# Nanobody substitutions against a bacterial sulfurtransferase

The surface this nanobody covers is an exposed strand, the loop leading into it and parts of the neighbouring helices. It belongs to a sulfurtransferase from Magnetococcales bacterium, and the sequence shown may be just one domain of that protein. All structures and binding outcomes here are computer predictions, not measurements.

Target: MNAVTAQELKSLINQSGVVLLDVREDEEVQKRPFEGVNLIHIPMQQVPANLKLLEDYKQIVVACVVGGRSAHVCEFLNTQGFDNVSNLIGGITAWEEQ

Starting nanobody: QVQLVESGGGSVQAGGSLRLSCAASGSTSGINIIGWYRQAPGKQRELVAAIRSDGRISYADFVKGRFTISRDNAKNTVYLQMNSLKPEDTAVYYCKAVKRLGGTPGISSHYWGQGTQVTVSS

In silico complex, binder last:
Amino acid sequence: MNAVTAQELKSLINQSGVVLLDVREDEEVQKRPFEGVNLIHIPMQQVPANLKLLEDYKQIVVACVVGGRSAHVCEFLNTQGFDNVSNLIGGITAWEEQ
Amino acid sequence: QVQLVESGGGSVQAGGSLRLSCAASGSTSGINIIGWYRQAPGKQRELVAAIRSDGRISYADFVKGRFTISRDNAKNTVYLQMNSLKPEDTAVYYCKAVKRLGGTPGISSHYWGQGTQVTVSS
Repeated sequence: MNAVTAQELKSLINQSGVVLLDVREDEEVQKRPFEGVNLIHIPMQQVPANLKLLEDYKQIVVACVVGGRSAHVCEFLNTQGFDNVSNLIGGITAWEEQ
Repeated sequence: QVQLVESGGGSVQAGGSLRLSCAASGSTSGINIIGWYRQAPGKQRELVAAIRSDGRISYADFVKGRFTISRDNAKNTVYLQMNSLKPEDTAVYYCKAVKRLGGTPGISSHYWGQGTQVTVSS
């Protein structure tokens, strides 16, 4: 499972063990939060030092503004042995359009 | 994980009062901000009131002294006392918590409750 749409995330996000990982910078999150979505926020550059925080999830959906940074984070997590990560297609921009 | 459960919503006449409760459960240590947001139909969700772990409180300008946020640390519960309610206060009220992780600034978890309906009739 490599990517999900905002519509698919809407169905997934309430399931047990599913988390949204927001990899945007602090300022971006403050300006445009994912409203009503439970999430973990780790800026992209901090992800390598914080893998332990991600170990216990069934599925991790990674998001940024439009999907570029989060795609790179997904690839990195795959190299670290996470096979349960998906990129949010279109990021928060697509999420807000629902 | 943190679960937030709101209660205390309902219907009230203008000028009336309601007290909302938000009970937090699960791994609640590390919550540094908890508070209330509201969303009326067709409008964006907006901050109503928040309380920090150090006791500092913020209110939105529209509150104008009508609402009071408080916390019972023994019960892991945050309250919103809403007085002098107006029809424009009609909305779904959501509890939100922000939990600091790992001691590094900027790394956090964000949790929302499912919401409780407040309806104020004229």

Numbering is sequential along each chain, with no antibody scheme. At the start, the nanobody's CDR3 loop runs beside the target's Leu39–Ile42 strand, and its Leu101 rests on the target's Ile40 and Leu53. From the framework, Arg45 and Trp112 meet the target loop around Glu35. Each mutant is made from the best design so far, the incumbent, and compared with it.

## S108T

Problem. The binder's Ser108 hydrogen-bonds to the target's His41, backbone to backbone. What does threonine's extra methyl group do?

Solution. Predicted binding is weaker, so serine stays. The nanobody docks differently, and Thr108 only grazes the target's Gln30. Losing the strand pairing probably matters, though the contacts do not explain why the binder moves.

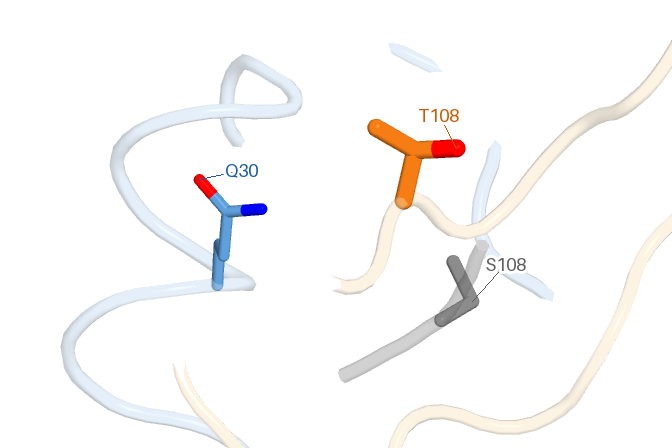
S108T near the target's Gln30, with the old binder overlaid on the new pose, the old side chain gray, the new one orange and target residues blue. The close-ups each come from a single predicted structure, whose polar contacts are dashed; the text counts only contacts that most of the models share.

## G106A

Problem. Gly106 in CDR3 hydrogen-bonds through its backbone to the target's His41. How does alanine compare?

Solution. The mutant is predicted to bind far worse and is dropped. No reliable complex emerges. This version of the loop may depend on glycine's flexibility, but no contacts are available to confirm that.

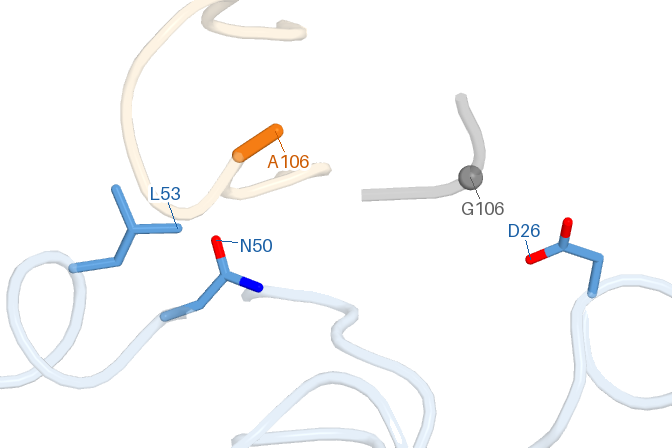
G106A overlaid on the earlier pose, with the target's Asp26, Asn50 and Leu53.

## G106Y

Problem. The same glycine, with its backbone bond to the target's His41, becomes tyrosine. What follows from adding an aromatic ring?

Solution. Predicted binding is greatly reduced, and glycine remains. The model cannot place the binder with confidence. Since alanine has the same effect, ring size is unlikely to be the whole cause.

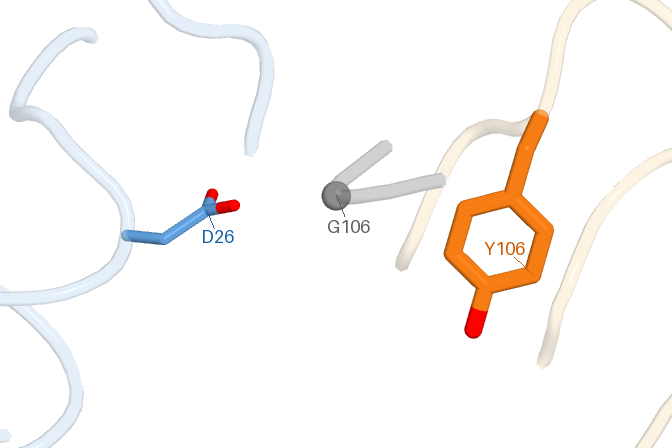
G106Y overlaid on the earlier pose, beside the target's Asp26.

## I107T

Problem. The binder's Ile107 lies against the target's Ile42, Gln46 and Asn50. What happens with threonine, also branched but smaller and polar?

Solution. It comes out behind in the prediction and is discarded. The binder shifts, leaving Thr107 without a consistent partner. A hydroxyl is probably a poor replacement for hydrocarbon next to Ile42.

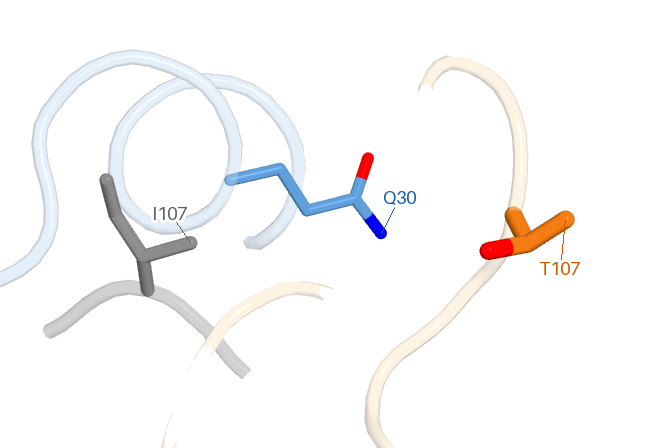
I107T with the target's Gln30, the old binder overlaid on the new pose.

## S109Y

Problem. Ser109 in CDR3 only brushes the target's Leu39 and Ile40. What difference does tyrosine make?

Solution. Predicted binding is essentially unchanged, so the incumbent stands. Tyr109 settles on the target's Ile40 and the binder's Ile107 reaches the target's Leu53, but the binder's Leu101 loses Ile40. The hydrophobic gains and losses appear to cancel.

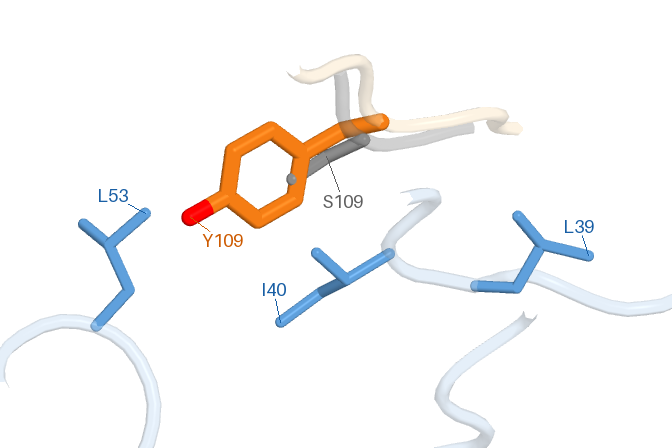
S109Y with the target's Leu39, Ile40 and Leu53.

## G106N

Problem. Asparagine is polar and can adopt some of glycine's unusual backbone angles. How does it fare in place of Gly106, the backbone partner of the target's His41?

Solution. Predicted binding is much weaker, and the substitution is dropped. Again no trustworthy arrangement appears. The starting loop seems sensitive at this position, for reasons the contacts cannot reveal.

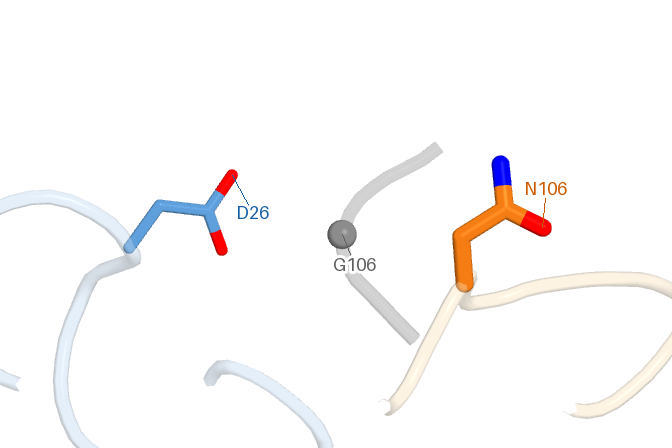
G106N overlaid on the earlier pose, beside the target's Asp26.

## S58K, T104S and S108T

Problem. Ser58 in CDR2 and Thr104 in CDR3 have no lasting contact with the target, while Ser108 pairs with the backbone of its His41. What is the effect of changing all three?

Solution. The mutant is predicted to bind better and becomes the incumbent. Lys58 has no regular partner, Ser104 grazes the target's Gln46, and Thr108 keeps the His41 pairing. These contacts do not explain the gain, and no single substitution can be credited. S108T alone weakens predicted binding, so its effect seems to depend on its company.

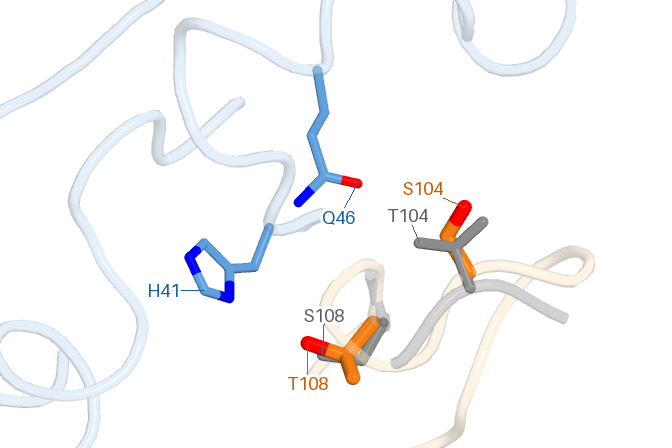
S108T and T104S with the target's His41 and Gln46.

## I107V

Problem. The binder's Ile107 still sits against the target's Ile42, Gln46 and Asn50. What comes of shortening it by one carbon?

Solution. Predicted binding is improved, and valine is carried forward. Val107 touches the same residues, so the contacts offer no clear reason. Valine is nearly threonine's shape but stays nonpolar, and it may fit here more comfortably than isoleucine.

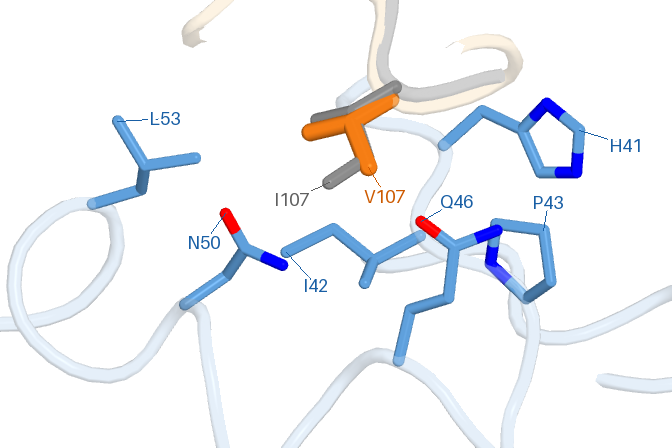
I107V with the target's His41, Ile42, Pro43, Gln46, Asn50 and Leu53.

## T108K

Problem. The binder's Thr108 holds the target's His41 through the main chain. How does a long, positively charged lysine perform?

Solution. Lysine comes out behind in the prediction, so threonine stays. The His41 pairing survives, but the binder's Trp112 loses a hydrogen bond that the incumbent makes to the target's Phe34 backbone. The longer side chain may nudge the binder enough to disturb that distant contact.

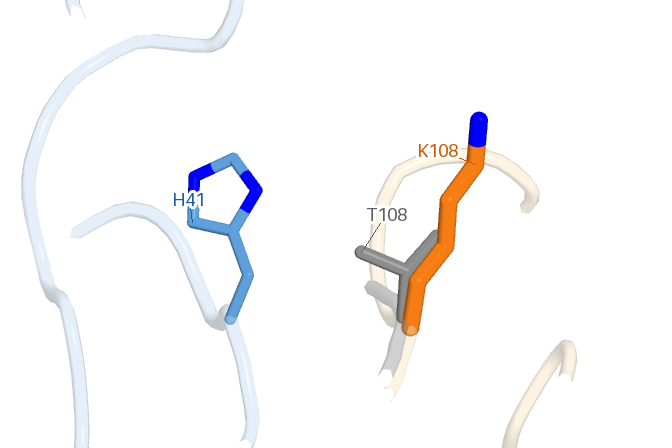
T108K beside the target's His41.

## T108Y

Problem. Tyrosine now replaces Thr108, opposite the backbone of the target's His41. What does the prediction make of it?

Solution. The mutant is predicted to bind worse and is set aside. Tyr108 keeps the pairing and adds both packing and a hydrogen bond with His41. However, the binder's Arg45 releases the target's Glu35, and its Trp112 loses the bond to Phe34. The local gain apparently costs more at the framework.

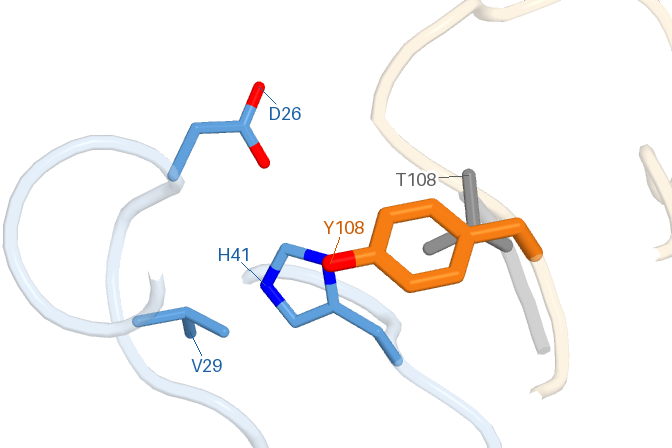
T108Y with the target's Asp26, Val29 and His41.

## P105S, T108P and Y111V

Problem. In CDR3, Pro105 has no stable target contact, Thr108 pairs with the target's His41, and Tyr111 leans on its Asn38. How do these substitutions fare together?

Solution. Predicted binding is far weaker, and none is kept. No dependable complex forms. Proline lacks the backbone NH used in strand pairing, which makes T108P a suspect, although the other substitutions may contribute.

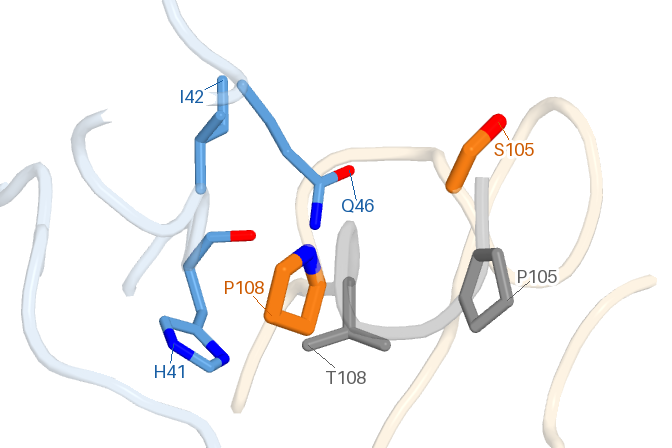
T108P and P105S overlaid on the earlier pose, with the target's His41, Ile42 and Gln46.

## S104W, T108S and H110P

Problem. The binder's Ser104 skims the target's Gln46 and its Thr108 pairs with His41. Its His110 both rests on the target's Leu39 and bonds to that residue's backbone. What results from replacing all three?

Solution. This mutant comes out far behind in the prediction and is discarded. Its placement is too uncertain to give contacts. Pro110 could break the Leu39 pairing and Trp104 could crowd the loop, but the effects cannot be separated.

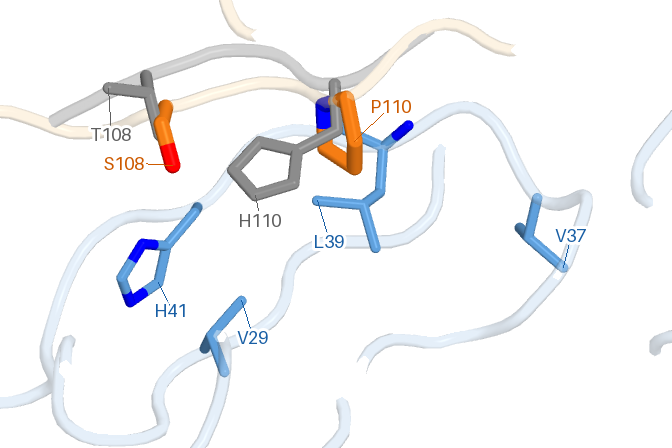
H110P and T108S overlaid on the earlier pose, with the target's Val29, Val37, Leu39 and His41.

## S104A

Problem. The binder's Ser104 makes only glancing contact with the target's Gln46. Does removing its hydroxyl matter?

Solution. Predicted binding stays about level, and serine is retained. Ala104 brushes Gln46 in the same way, suggesting that the hydroxyl contributes little in this incumbent.

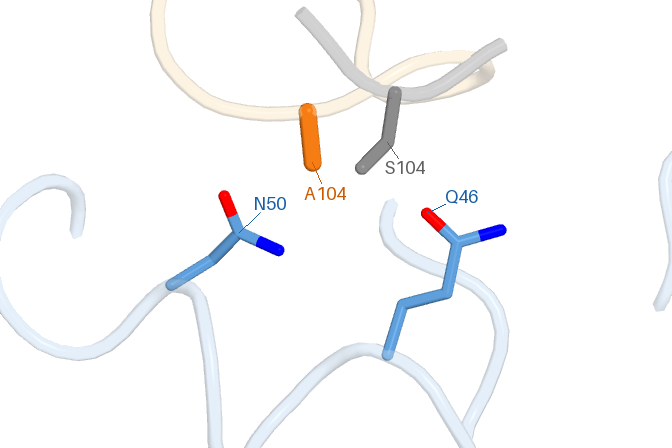
S104A with the target's Gln46 and Asn50.

## S104T

Problem. The same serine, lightly touching the target's Gln46, reverts to the starting threonine. Which way does the prediction go?

Solution. Predicted binding is about the same, and the incumbent holds. Thr104 hydrogen-bonds to the target's Asn50, but an exposed bond may do little more than replace one to water. Small residues seem interchangeable here.

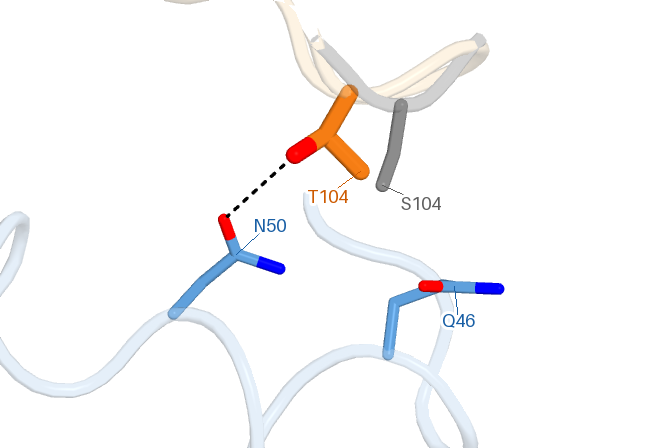
S104T with the target's Gln46 and Asn50.

## S104H, G106Q and V107I

Problem. The binder's Ser104 grazes the target's Gln46, Gly106 now only brushes His41 and Pro43, and Val107 lies on Ile42, Gln46 and Asn50. What happens when all three grow?

Solution. Predicted binding is reduced, so the set is dropped. His104 rests on Gln46, while Gln106 meets the target's Asp26 and Pro43 and bonds to His41 through its own backbone. Ile107 keeps Ile42 and Gln46 but loses Asn50. Undoing I107V may account for some of the loss, though nothing isolates it here.

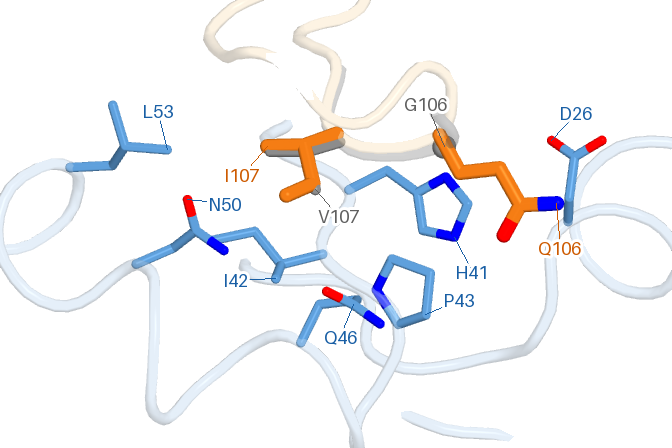
V107I and G106Q with the target's Asp26, His41, Ile42, Pro43, Gln46, Asn50 and Leu53.

## G106S

Problem. The incumbent's Gly106 lies just within reach of the target's His41 and Pro43. How does serine compare?

Solution. Predicted binding is stronger, and this mutant takes over as incumbent. Ser106 hydrogen-bonds to the target's Asp26, rests on Pro43 and makes a backbone bond to His41. A short hydroxyl side chain plausibly suits the nearby carboxylate. Alanine, tyrosine and asparagine were tested in the starting loop, so the intervening substitutions may also have made this position more tolerant.

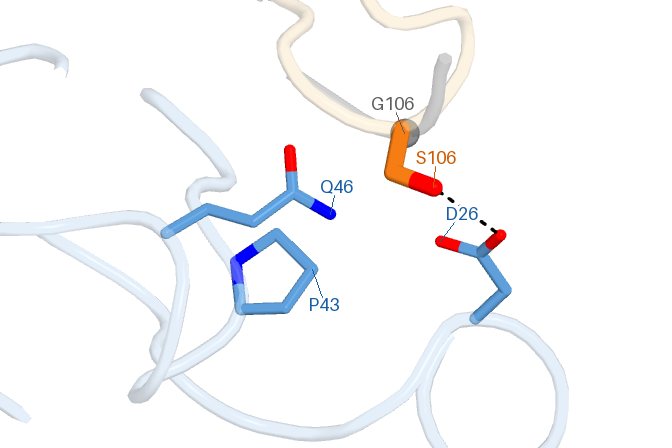
G106S with the target's Asp26, Pro43 and Gln46.

## V107H

Problem. The binder's Val107 now nestles against the target's Ile42 and Asn50. What does histidine's polar ring do there?

Solution. The mutant is predicted to bind much worse, and valine stays. His107 touches Ile42 and Gln46 and hydrogen-bonds to the latter, but leaves Asn50. The binder also loses bonds from its Ser104 to Gln46, its Arg45 to Glu35 and its Trp112 to Phe34. The ring seems too large and polar, unsettling contacts across the interface.

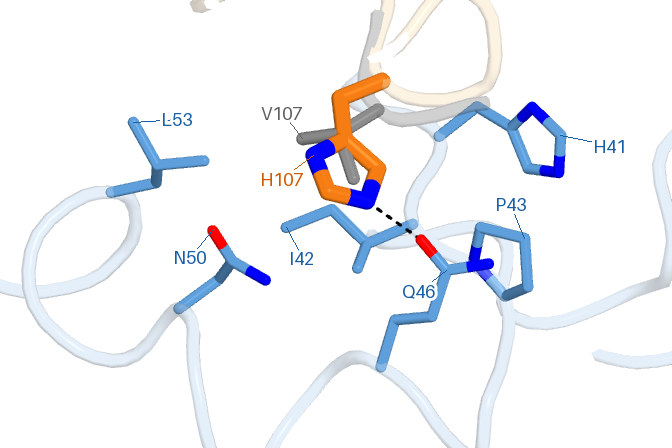
V107H with the target's His41, Ile42, Pro43, Gln46, Asn50 and Leu53.

## S104F

Problem. In this incumbent, Ser104 hydrogen-bonds to the target's Gln46. What is the outcome with phenylalanine?

Solution. Predicted binding is weaker, so serine remains. Phe104 spreads over the target's Gln46, Ala49 and Asn50 but cannot make the side-chain bond. This mostly polar patch probably offers a large hydrophobic ring little in return.

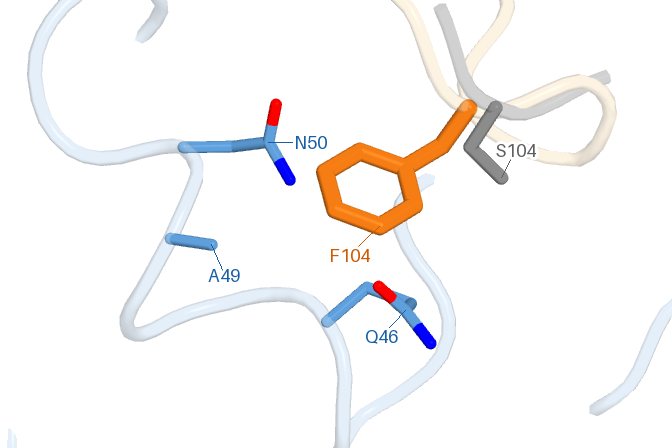
S104F with the target's Gln46, Ala49 and Asn50.

## S106R

Problem. The binder's Ser106 hydrogen-bonds to the target's Asp26 and His41 and lies on Pro43. How does arginine fare beside the acidic Asp26?

Solution. It comes out behind in the prediction and is not kept. Arg106 forms salt bridges with the target's Glu25 and Asp26 and stays on Pro43. Yet its backbone bond to His41 disappears, as does the bond from the binder's Ser104 to Gln46. Accommodating the long side chain likely displaces the loop, outweighing the charge pairing.

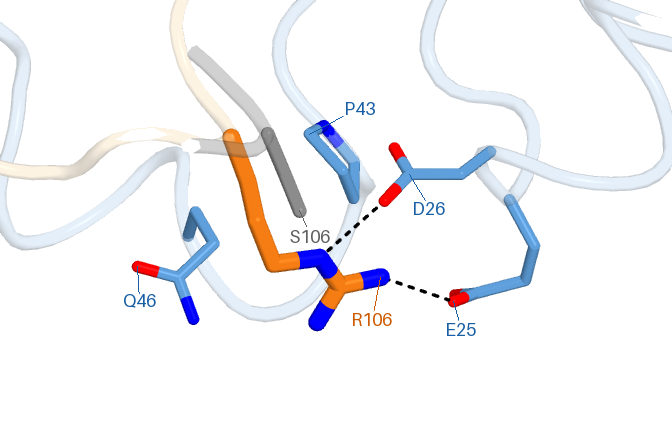
S106R with the target's Glu25, Asp26, Pro43 and Gln46.

## The final design and what the target wants

The best design overall carries S58K, T104S, G106S, I107V and S108T. It is predicted to bind far better than the starting nanobody, and its interface is modelled with confidence.

Final nanobody: QVQLVESGGGSVQAGGSLRLSCAASGSTSGINIIGWYRQAPGKQRELVAAIRSDGRIKYADFVKGRFTISRDNAKNTVYLQMNSLKPEDTAVYYCKAVKRLGGSPSVTSHYWGQGTQVTVSS

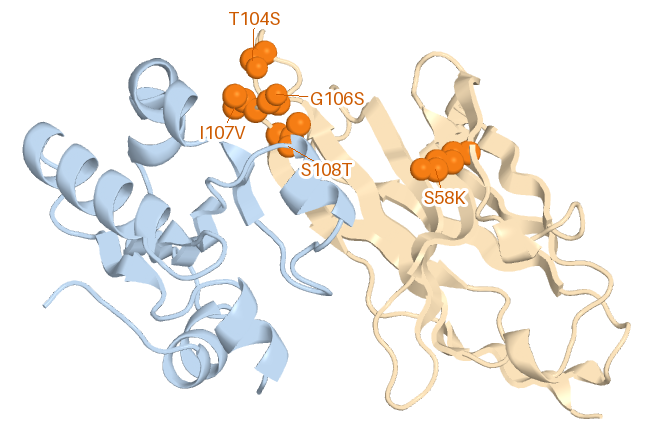
The whole final complex, with the target pale blue, the binder pale orange and the side chains that differ from the start as orange spheres.

The predictions favor a CDR3 that pairs with the target's strand, with binder positions 108 and 110 bonding to the backbones of His41 and Leu39. Within the later loop, threonine is preferred to lysine or tyrosine at 108. Position 107 favors a compact nonpolar side chain, valine, against the target's Ile42. Serine suits 106, where it reaches the target's Asp26, and 104 accepts serine, alanine or threonine. Position 109 tolerates tyrosine without predicted benefit, and the role of Lys58 is unresolved.

The favored designs also keep the binder's Leu101 on the target's Ile40 and Leu53, its Tyr111 on Asn38, and its Arg45 and Trp112 on the loop from Phe34 to Asn38. The predictions argue against polar residues at 107, bulky ones at 104, 106 and 108, and probably proline at 108 or 110. A new ring contact or salt bridge is not favored when it costs the binder its hydrogen bonds along the strand or the adjoining loop.